# Sequence Changes in a Minibinder Against a Helix-Turn-Helix Type 11 Domain-Containing Protein

The target is the helix-turn-helix type 11 domain-containing protein from Methylophilaceae, and the binder is a 72-residue minibinder.

Target sequence: MVTKHDLMAVMVFHCGNRYGISAKQIAKQLDIPERRVRHLVTKCREDGIAICGHPSTGYFVAQTAAEMQETLDFLKDRALHSLKLASTLSKLPMADLIGQLHLRT

Starting binder sequence, the first baseline: NEEEELFPGEEGRKAFREFMRLMEEMRVAIENRDKERMRELIARMEEIARRTGSESFGFRLQALRQILEEMQ

A model of the two together, with the target as the first chain:
């Protein structure tokens, strides 16, 4: 079974935004579906591995704090957008929804 | 040149080349699942990072340490 460690072993050779490898390329190399690649990337990020990336540039391991910050900003924007949608649908302010996330855990 | 931006000067370029040479040896060590060799290579790479004061190697070293720790 292909694991996050197999993904990490690929990724340590793709450092810096110029050396990114796409989800499609990773999927071919590891012989897994692209959806599985994205899942493994998420698992690596949950472990604190600095996997950065964008569909247009591919995934790479950060070499600079600036590269890491770009990925953090992207993730924050996605999280805020999701909360805004939930706020609209629930008719609750985002602050209340953030409090509810704490209670669910 | 990205290499020059991250590792300025002659000593910076030498350190970068040395680190990349060690990464080629690391590729073989990972393929062979040679944990003792990986530990040795990581230690040498950490010395380069400390010597240069460079944070640019840190994220990759973190990933390599985790691969080693969890390798069967």
């Amino acid at each position: 079974m292909v694991t996050k460690h197999d993904l990490m072993a690929v990724m340590v050779f793709h450092c810096g935004n110029r050396y990114g490898i796409s989800a499609k390329q990773i999927a071919k190399q590891l012989d897994i579906p692209e959806r599985r690649v994205r899942h493994l990337v998420t698992k690596c990020r949950e472990d604190g591995i600095a996997i950065c990336g964008h569909p247009s540039t591919g995934y790479f391991v950060a070499q600079t704090a600036a590269e890491m910050q770009e990925t953090l900003d992207f993730l924050k924007d996605r999280a805020l957008h999701s909360l805004k949608l939930a706020s609209t649908l629930s008719k609750l302010p985002m602050a209340d929804l953030i409090g509810q996330l704490h209670l669910r855990t | 040149n990205e290499e020059e931006e991250l590792f300025p000067g002659e000593e910076g370029r030498k350190a970068f080349r040395e680190f990349m040479r060690l990464m080629e040896e690391m590729r073989v060590a990972i393929e062979n699942r040679d944990k003792e060799r990986m530990r040795e290579l990581i230690a040498r790479m950490e010395e380069i990072a400390r010597r240069t004061g460079s944070e640019s190697f840190g994220f990759r070293l973190q990933a390599l340490r985790q691969i080693l720790e969890e390798m069967q």

Every structure and every binding outcome described here was computed, not measured in an experiment.

## 1. F59Y

The first candidate replaced Phe59, in helix 4 of the binder, with tyrosine, and it came out ahead of the starting design in the prediction. Phe59 had packed against Ala50 and Ala62 in the target's loops. Tyr59 kept both contacts and added Met68, on a target helix. A likely reason is that tyrosine retained the aromatic ring while its extra hydroxyl extended the side chain's reach. F59Y was carried into the baseline.

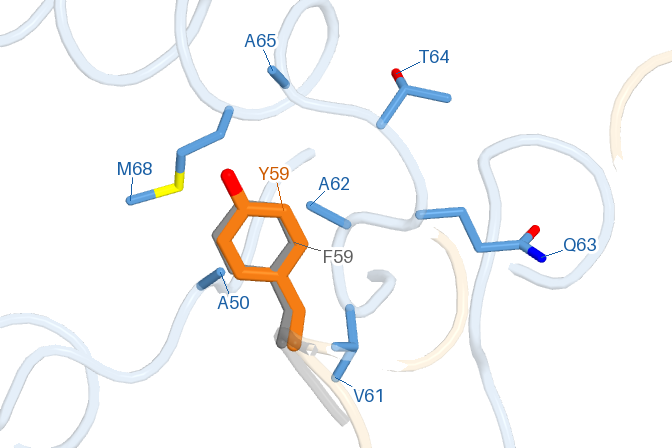
Close-up of F59Y, with the old side chain in gray, the new one in orange and target residues Ala50, Val61, Ala62, Gln63, Thr64, Ala65 and Met68 in blue. The close-ups each come from a single predicted structure, whose polar contacts are dashed; the text goes by what most predictions agree on, which may be fewer bonds.

## 2. I67V

Binder residue Ile67, also in helix 4, was replaced with valine. The predicted effect was strongly negative. In the baseline, Ile67 packed against His5, Met8 and Val12 on a target helix; Val67 kept only Met8. Elsewhere, the binder's Arg60 lost its contact with Val12. Valine is one carbon shorter, so the drop may reflect a less well filled hydrophobic contact in this sequence context. The baseline kept Ile67.

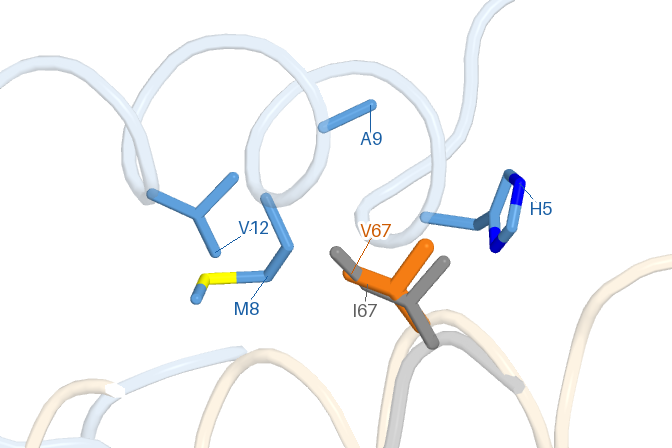
Close-up of I67V, with target residues His5, Met8, Ala9 and Val12.

## 3. I67W

This candidate placed tryptophan at the same binder position, and its predicted affinity was far lower than the baseline's. Ile67 had rested on His5, Met8 and Val12, whereas Trp67 could not be placed reliably against the target. The bulk of tryptophan was probably too great for a site occupied by a medium-sized aliphatic side chain. Ile67 stayed in the baseline.

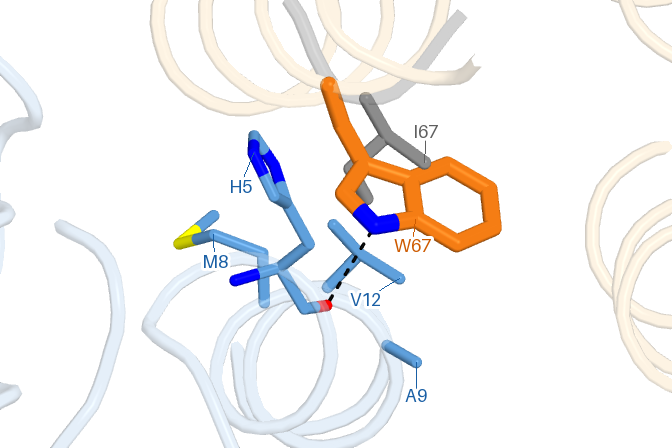
Close-up of I67W, with target residues His5, Met8, Ala9 and Val12.

## 4. E70Q

Glu70, near the end of binder helix 4, was exchanged for glutamine, and the candidate was inferior by the score. Glu70 had sat close to the target's Asp47, a pairing of like charges. Gln70 removed that clash and packed against His5, while the binder's Ser56 gained a contact with Gln63. On the other side of the ledger, Arg60 lost Val12 and Gln66 lost its hydrogen bond to Asp47. Relief of repulsion would be expected to help, so the lost contacts may have outweighed it, though they do not settle the matter. The replacement was not kept.

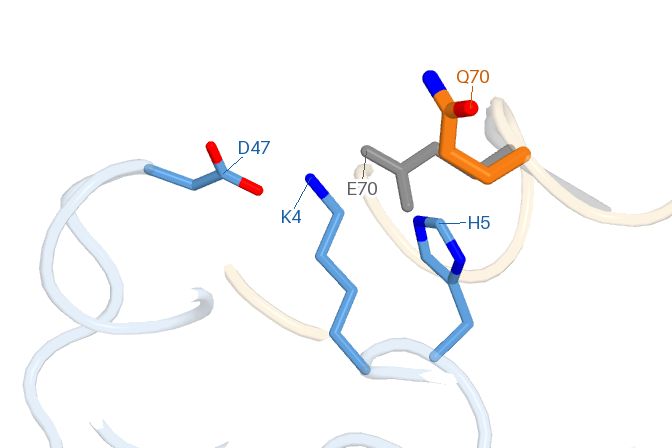
Close-up of E70Q, with target residues Lys4, His5 and Asp47.

## 5. M23V/R60T/Q66Y

Three binder replacements were made together: Met23 in helix 2 to valine, and Arg60 and Gln66 in helix 4 to threonine and tyrosine. The set was predicted to be strongly deleterious. Met23 had packed against Val12 and Phe13, Arg60 against Val12 and Cys15, and Gln66 against Met8 and Ile49 with a hydrogen bond to Asp47. None of the three new side chains was positioned with confidence. Two of the changes shortened side chains that had touched the target, which may have weakened the interface, but the combination cannot show which replacement was responsible. The baseline was unchanged.

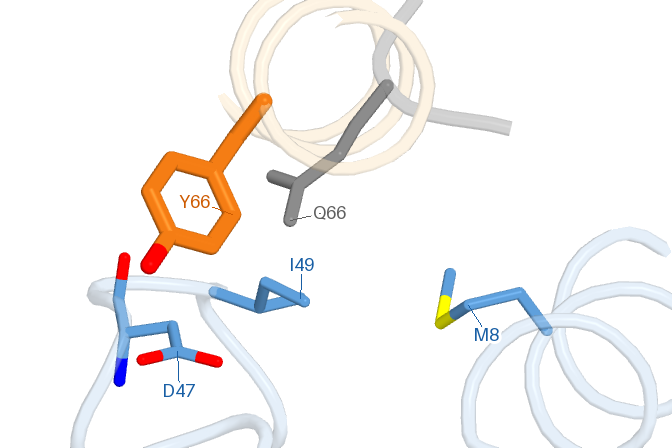
Close-up of Q66Y from this candidate, with target residues Met8, Asp47 and Ile49.

## 6. L6H

In helix 1 of the binder, Leu6 became histidine, and the candidate fell far behind the baseline in the prediction. Leu6 had made only marginal contact with Gln63 and Thr64 in a target loop; His6 retained a marginal contact with Thr64 alone. Around it, Glu3 packed against Gln63, Glu55 formed a hydrogen bond to the backbone of Ala65, and Ser56 and Gln63 were joined backbone to backbone. Tyr59 lost Met68 and Arg60 lost Val12. Swapping a greasy side chain for a polar one may have contributed, but these modest contact changes do not explain so large a drop. Leu6 was retained.

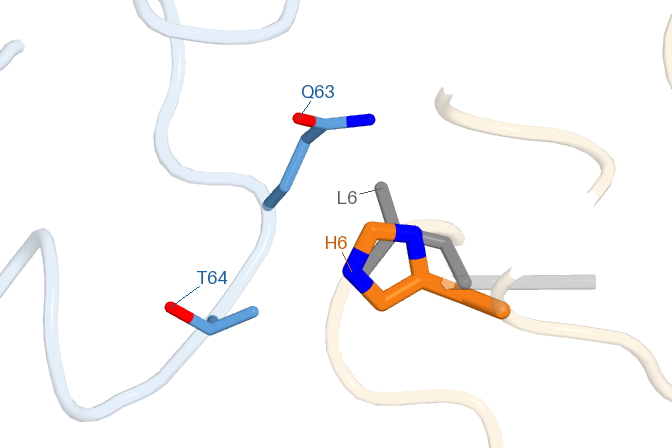
Close-up of L6H, with target residues Gln63 and Thr64.

## 7. Y59H

Tyr59 of the binder was replaced with histidine, and the predicted effect was severely negative. The baseline tyrosine packed against Ala50, Ala62 and Met68, a largely nonpolar surface. His59 had no dependable placement there. Histidine is smaller and more polar than either phenylalanine or tyrosine, which plausibly made it a poorer match for these residues. Tyr59 remained in the baseline.

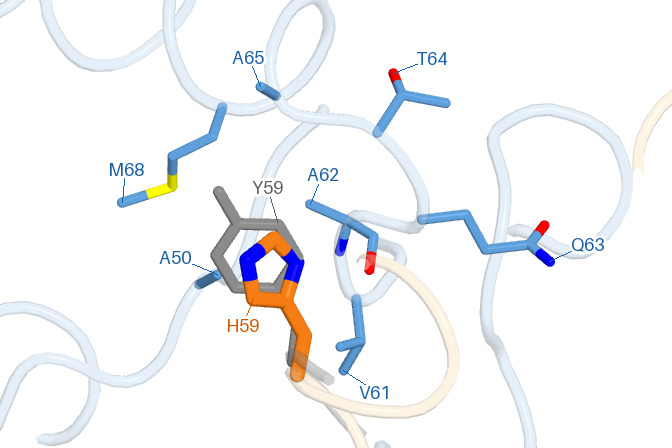
Close-up of Y59H, with the variant laid onto the earlier design's pose and target residues Ala50, Val61, Ala62, Gln63, Thr64, Ala65 and Met68.

## 8. Q66Y

Here Gln66 in binder helix 4 was changed to tyrosine as a single replacement, and it was predicted to be beneficial. Gln66 had packed against Met8 and Ile49 and hydrogen-bonded to Asp47. Tyr66 preserved all of this and also packed against Lys4, Cys44 and Asp47. Nearby, the binder's Gln62 gained Ile49, Ala63 lost it, and Glu70 formed a salt bridge with Lys4. The larger aromatic side chain probably covered more of the target while its hydroxyl kept a polar link available. Tyr66 joined the baseline.

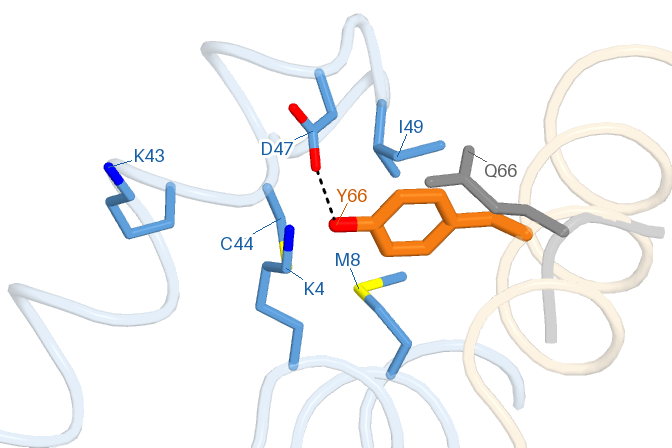
Close-up of Q66Y, with target residues Lys4, Met8, Lys43, Cys44, Asp47 and Ile49.

## 9. R27E/E55N/Q62Y

This candidate combined Arg27 to glutamate in binder helix 2 with Glu55 to asparagine and Gln62 to tyrosine in helix 4. Predicted affinity was lower than the baseline's. Glu27 still packed against Phe13, as Arg27 had. Asn55 lost the slight contact that Glu55 made with Gln63 and Ala65. Gln62 had hydrogen-bonded to the backbone of Gly48 and packed against Ile49; Tyr62 instead bonded to the backbone of Asp47 and packed against Gly48 and Ile49. Ala63 gained Ile49, but Tyr66 lost Cys44 and Glu70 lost its salt bridge with Lys4. Those last two losses may have mattered, yet the effects of the three replacements cannot be separated. None was kept.

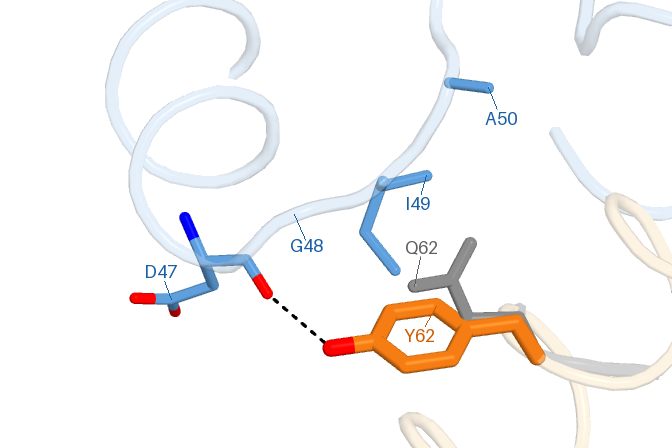
Close-up of Q62Y from this candidate, with target residues Asp47, Gly48, Ile49 and Ala50.

## 10. R27L/E55L/A63W

Leucine replaced both Arg27 and Glu55 of the binder, and tryptophan replaced Ala63 in helix 4. By the score, the candidate was far inferior. Arg27 had packed against Phe13, while Glu55 and Ala63 had made only light contacts, the former with Gln63 and Ala65 and the latter with Met8, Val12 and Ile49. No new side chain settled into a reliable position. Tryptophan is much larger than alanine and may have crowded the helix against the target, but no single replacement was isolated. The baseline stood.

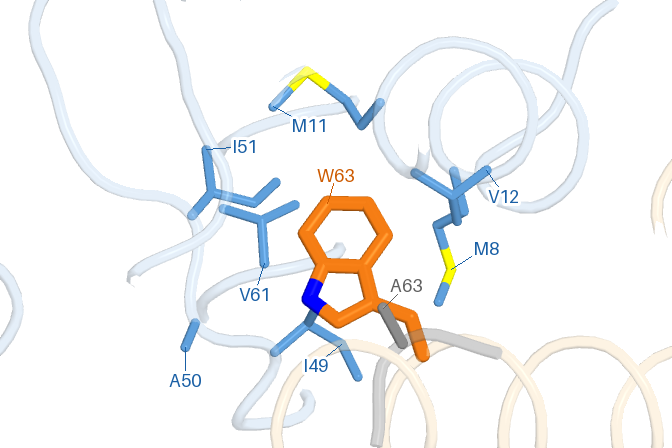
Close-up of A63W from this candidate, with target residues Met8, Met11, Val12, Ile49, Ala50, Ile51 and Val61.

## 11. E2I

Glu2, in helix 1 of the binder, was replaced with isoleucine, and the change was predicted to be neutral. Glu2 had only grazed Arg18 and Gln63; Ile2 grazed Gln63 alone, while the neighboring Leu6 packed against Thr64. A position with so little contact would be expected to have little influence, whether charged or hydrophobic. The baseline kept Glu2.

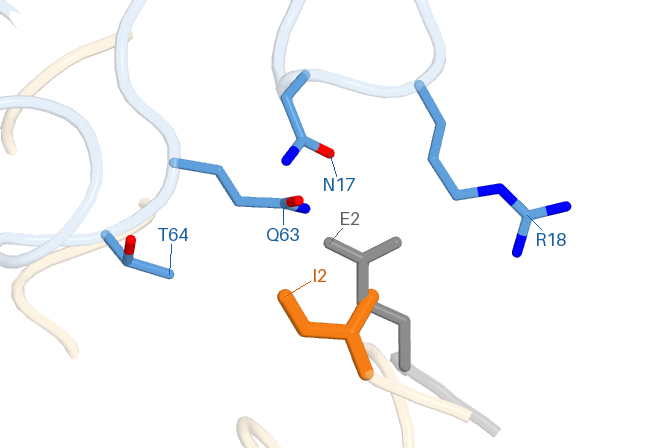
Close-up of E2I, with target residues Asn17, Arg18, Gln63 and Thr64.

## 12. S56A/I67V/E70Q

Three helix 4 replacements were combined in the binder: Ser56 to alanine, Ile67 to valine and Glu70 to glutamine. Together they came out ahead in the prediction. Ala56 gave up the side-chain hydrogen bond to the backbone of Gln63, leaving only faint contact. Val67 kept Met8 and lost Val12, but its backbone gained a hydrogen bond to His5. Gln70 still packed against His5, without the salt bridge to Lys4 or the like charge near Asp47. Arg60 lost Val12.

I67V and E70Q had each scored below the baseline when tried singly, before Tyr66 was present. Their effect therefore appeared to depend on context, and the contacts do not show which partner made the difference. All three replacements entered the baseline.

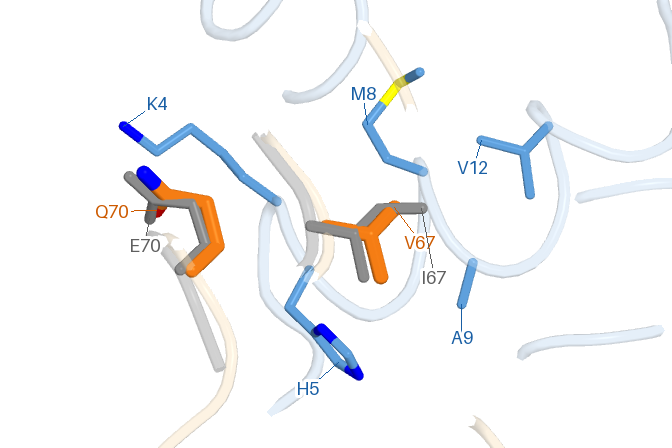
Close-up of I67V and E70Q from this candidate, with target residues Lys4, His5, Met8, Ala9 and Val12.

## 13. M71A

Met71, in the loop after binder helix 4, became alanine, with a predicted effect close to nil. Met71 had packed against His5, whereas Ala71 scarcely reached it, and Gln62 lost its contact with Ile49. The long methionine side chain therefore seemed to add little at this edge of the interface. Met71 stayed in the baseline.

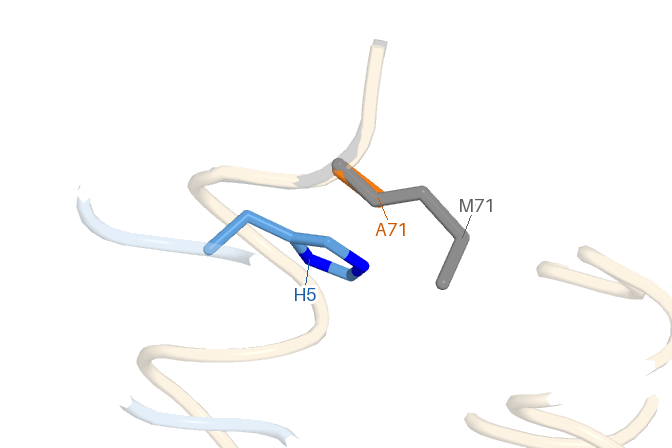
Close-up of M71A, with target residue His5.

## 14. F16R

In binder helix 2, Phe16 was replaced with arginine, and the candidate was level with the baseline by the score. Neither side chain held a steady contact with the target. Glu55 and Tyr59 both gained packing against Thr64, without a predicted benefit. The neutral result fits a position away from the interface, where even a swap from aromatic to charged went largely unnoticed. Phe16 was retained.

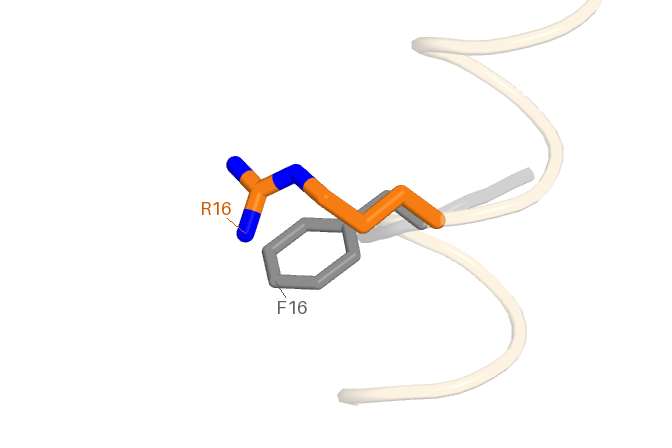
Close-up of F16R, with no target residue close enough to be drawn.

## 15. R60F

Arg60 in binder helix 4 was changed to phenylalanine, and the replacement was predicted to be highly deleterious. Arg60 had packed against Cys15 in a target loop; Phe60 found no trustworthy position. The site may favor arginine's long, flexible, charged side chain, since an added aromatic ring did not compensate for its loss. Arg60 remained.

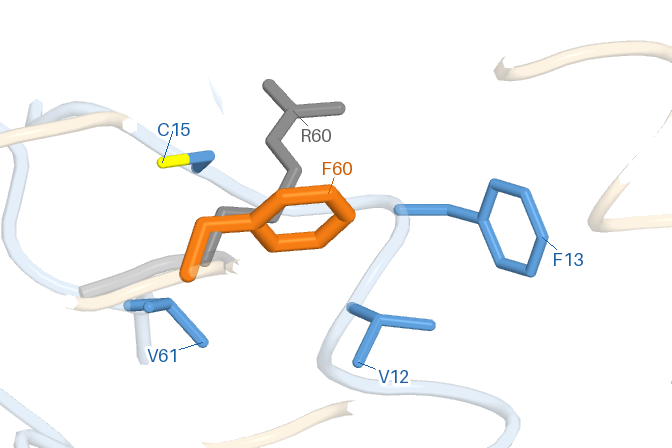
Close-up of R60F, with the variant laid onto the earlier design's pose and target residues Val12, Phe13, Cys15 and Val61.

## 16. E2Q/R33H/Y66W

This candidate changed three binder residues: Glu2 to glutamine, Arg33 in a loop to histidine, and Tyr66 to tryptophan. It came out behind the baseline in the prediction. Gln2 lightly touched Asn17, Arg18 and Glu67, and His33 lost a faint contact with His5. Trp66 packed against Lys4, His5, Met8 and Ile49, but lost Cys44 and both the packing and the hydrogen bond to Asp47. Gln62 also lost its contacts with Gly48 and Ile49, although Val67 gained His5. Tryptophan lacks tyrosine's hydroxyl, which may help explain the lost bond; the overall decline still belongs to the set. The baseline did not change.

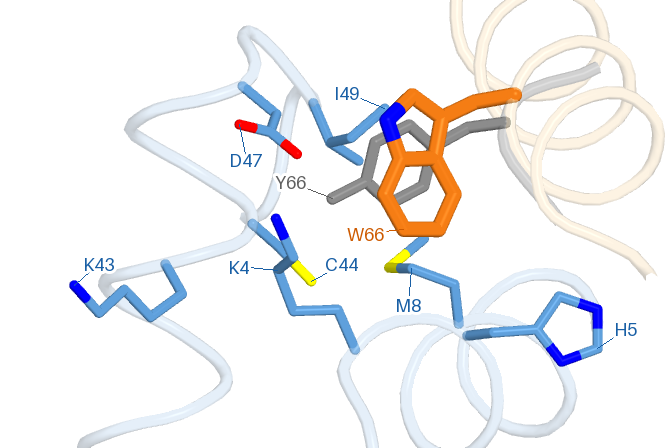
Close-up of Y66W from this candidate, with target residues Lys4, His5, Met8, Lys43, Cys44, Asp47 and Ile49.

## 17. A56D/Y66R/V67T

Aspartate at binder position 56, arginine at 66 and threonine at 67 were introduced together, and predicted affinity was far lower. Ala56 had touched Gln63 only lightly. Tyr66 had packed against Lys4, Met8, Cys44, Asp47 and Ile49 and hydrogen-bonded to Asp47, while Val67 had packed against Met8 and bonded to His5 through its backbone. None of the replacements took up a confident position. All three introduced more polar or charged side chains, a plausible mismatch for the nonpolar parts of this surface, but their separate effects are unknown. The baseline was kept.

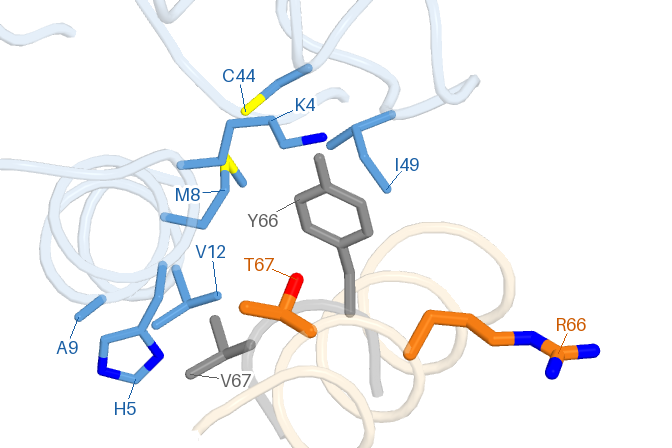
Close-up of Y66R and V67T from this candidate, with the variant laid onto the earlier design's pose and target residues Lys4, His5, Met8, Ala9, Val12, Cys44 and Ile49.

## 18. E2Y/M23F/R60W

Three aromatic replacements were combined in the binder: Glu2 to tyrosine, Met23 to phenylalanine and Arg60 to tryptophan. The prediction placed this candidate far behind the baseline. Glu2 had barely met Arg18 and Gln63, Met23 had packed against Val12 and Phe13, and Arg60 had packed against Cys15. All three new side chains lacked a credible placement. Loss of Arg60 may have contributed, as R60F alone had also been strongly unfavorable, but the shares of the other two remain unresolved. No replacement was adopted.

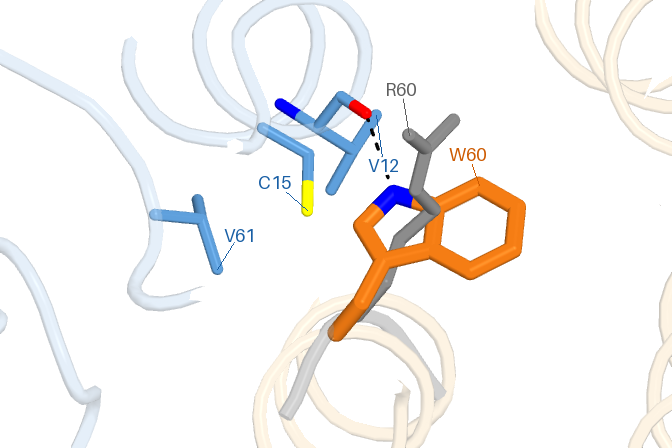
Close-up of R60W from this candidate, with target residues Val12, Cys15 and Val61.

## Overall best design

The best design was the baseline established by S56A/I67V/E70Q, which also carried F59Y and Q66Y. It was predicted to be far superior to the starting design.

Best binder sequence: NEEEELFPGEEGRKAFREFMRLMEEMRVAIENRDKERMRELIARMEEIARRTGSEAFGYRLQALRYVLEQMQ

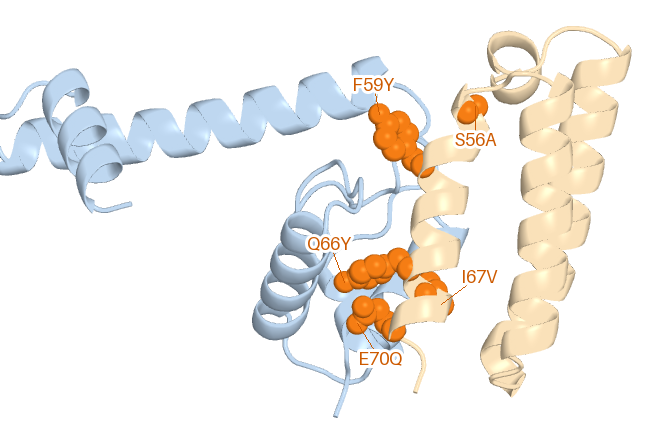
The whole complex, with the target in pale blue, the binder in pale orange and the side chains that differ from the starting design as orange spheres.

## What this target wants from a binder

The predictions favored a binder whose helix 4 carried most of the interface, supported by helix 2 and a smaller contribution from helix 1. At position 59, an aromatic side chain suited the target's Ala50, Ala62 and Met68: tyrosine outscored phenylalanine, and histidine was strongly disfavored. At position 66, tyrosine was favored over glutamine because it combined broad packing with a hydrogen bond to Asp47. Tryptophan and arginine there appeared only in losing combinations, so the case against them is less certain.

Position 67, facing His5 and Met8, called for a modest aliphatic side chain. Tryptophan was strongly disfavored, and valine was favored only alongside S56A and E70Q. Gln70 likewise succeeded only in that company, so neither should be treated as a general improvement. Arginine was the preferred residue at position 60, near Cys15: phenylalanine failed alone, and threonine and tryptophan failed within sets.

Leu6 was worth keeping, since histidine was strongly unfavorable. Met23, which packed against Val12 and Phe13, was changed only in losing combinations, so keeping it is the cautious choice. The same applies to Arg27, Gln62 and Ala63. Ile30 and Leu64 also touched the target but were never varied. By contrast, E2I, F16R and M71A were each neutral, which marks those positions as tolerant of at least those changes.

Overall, the predictions advise against oversized side chains at position 67, against giving up the aromatic ring at 59, and against replacing Arg60. They also advise testing replacements again when their neighbors change, because two that were unfavorable alone became part of a favorable set.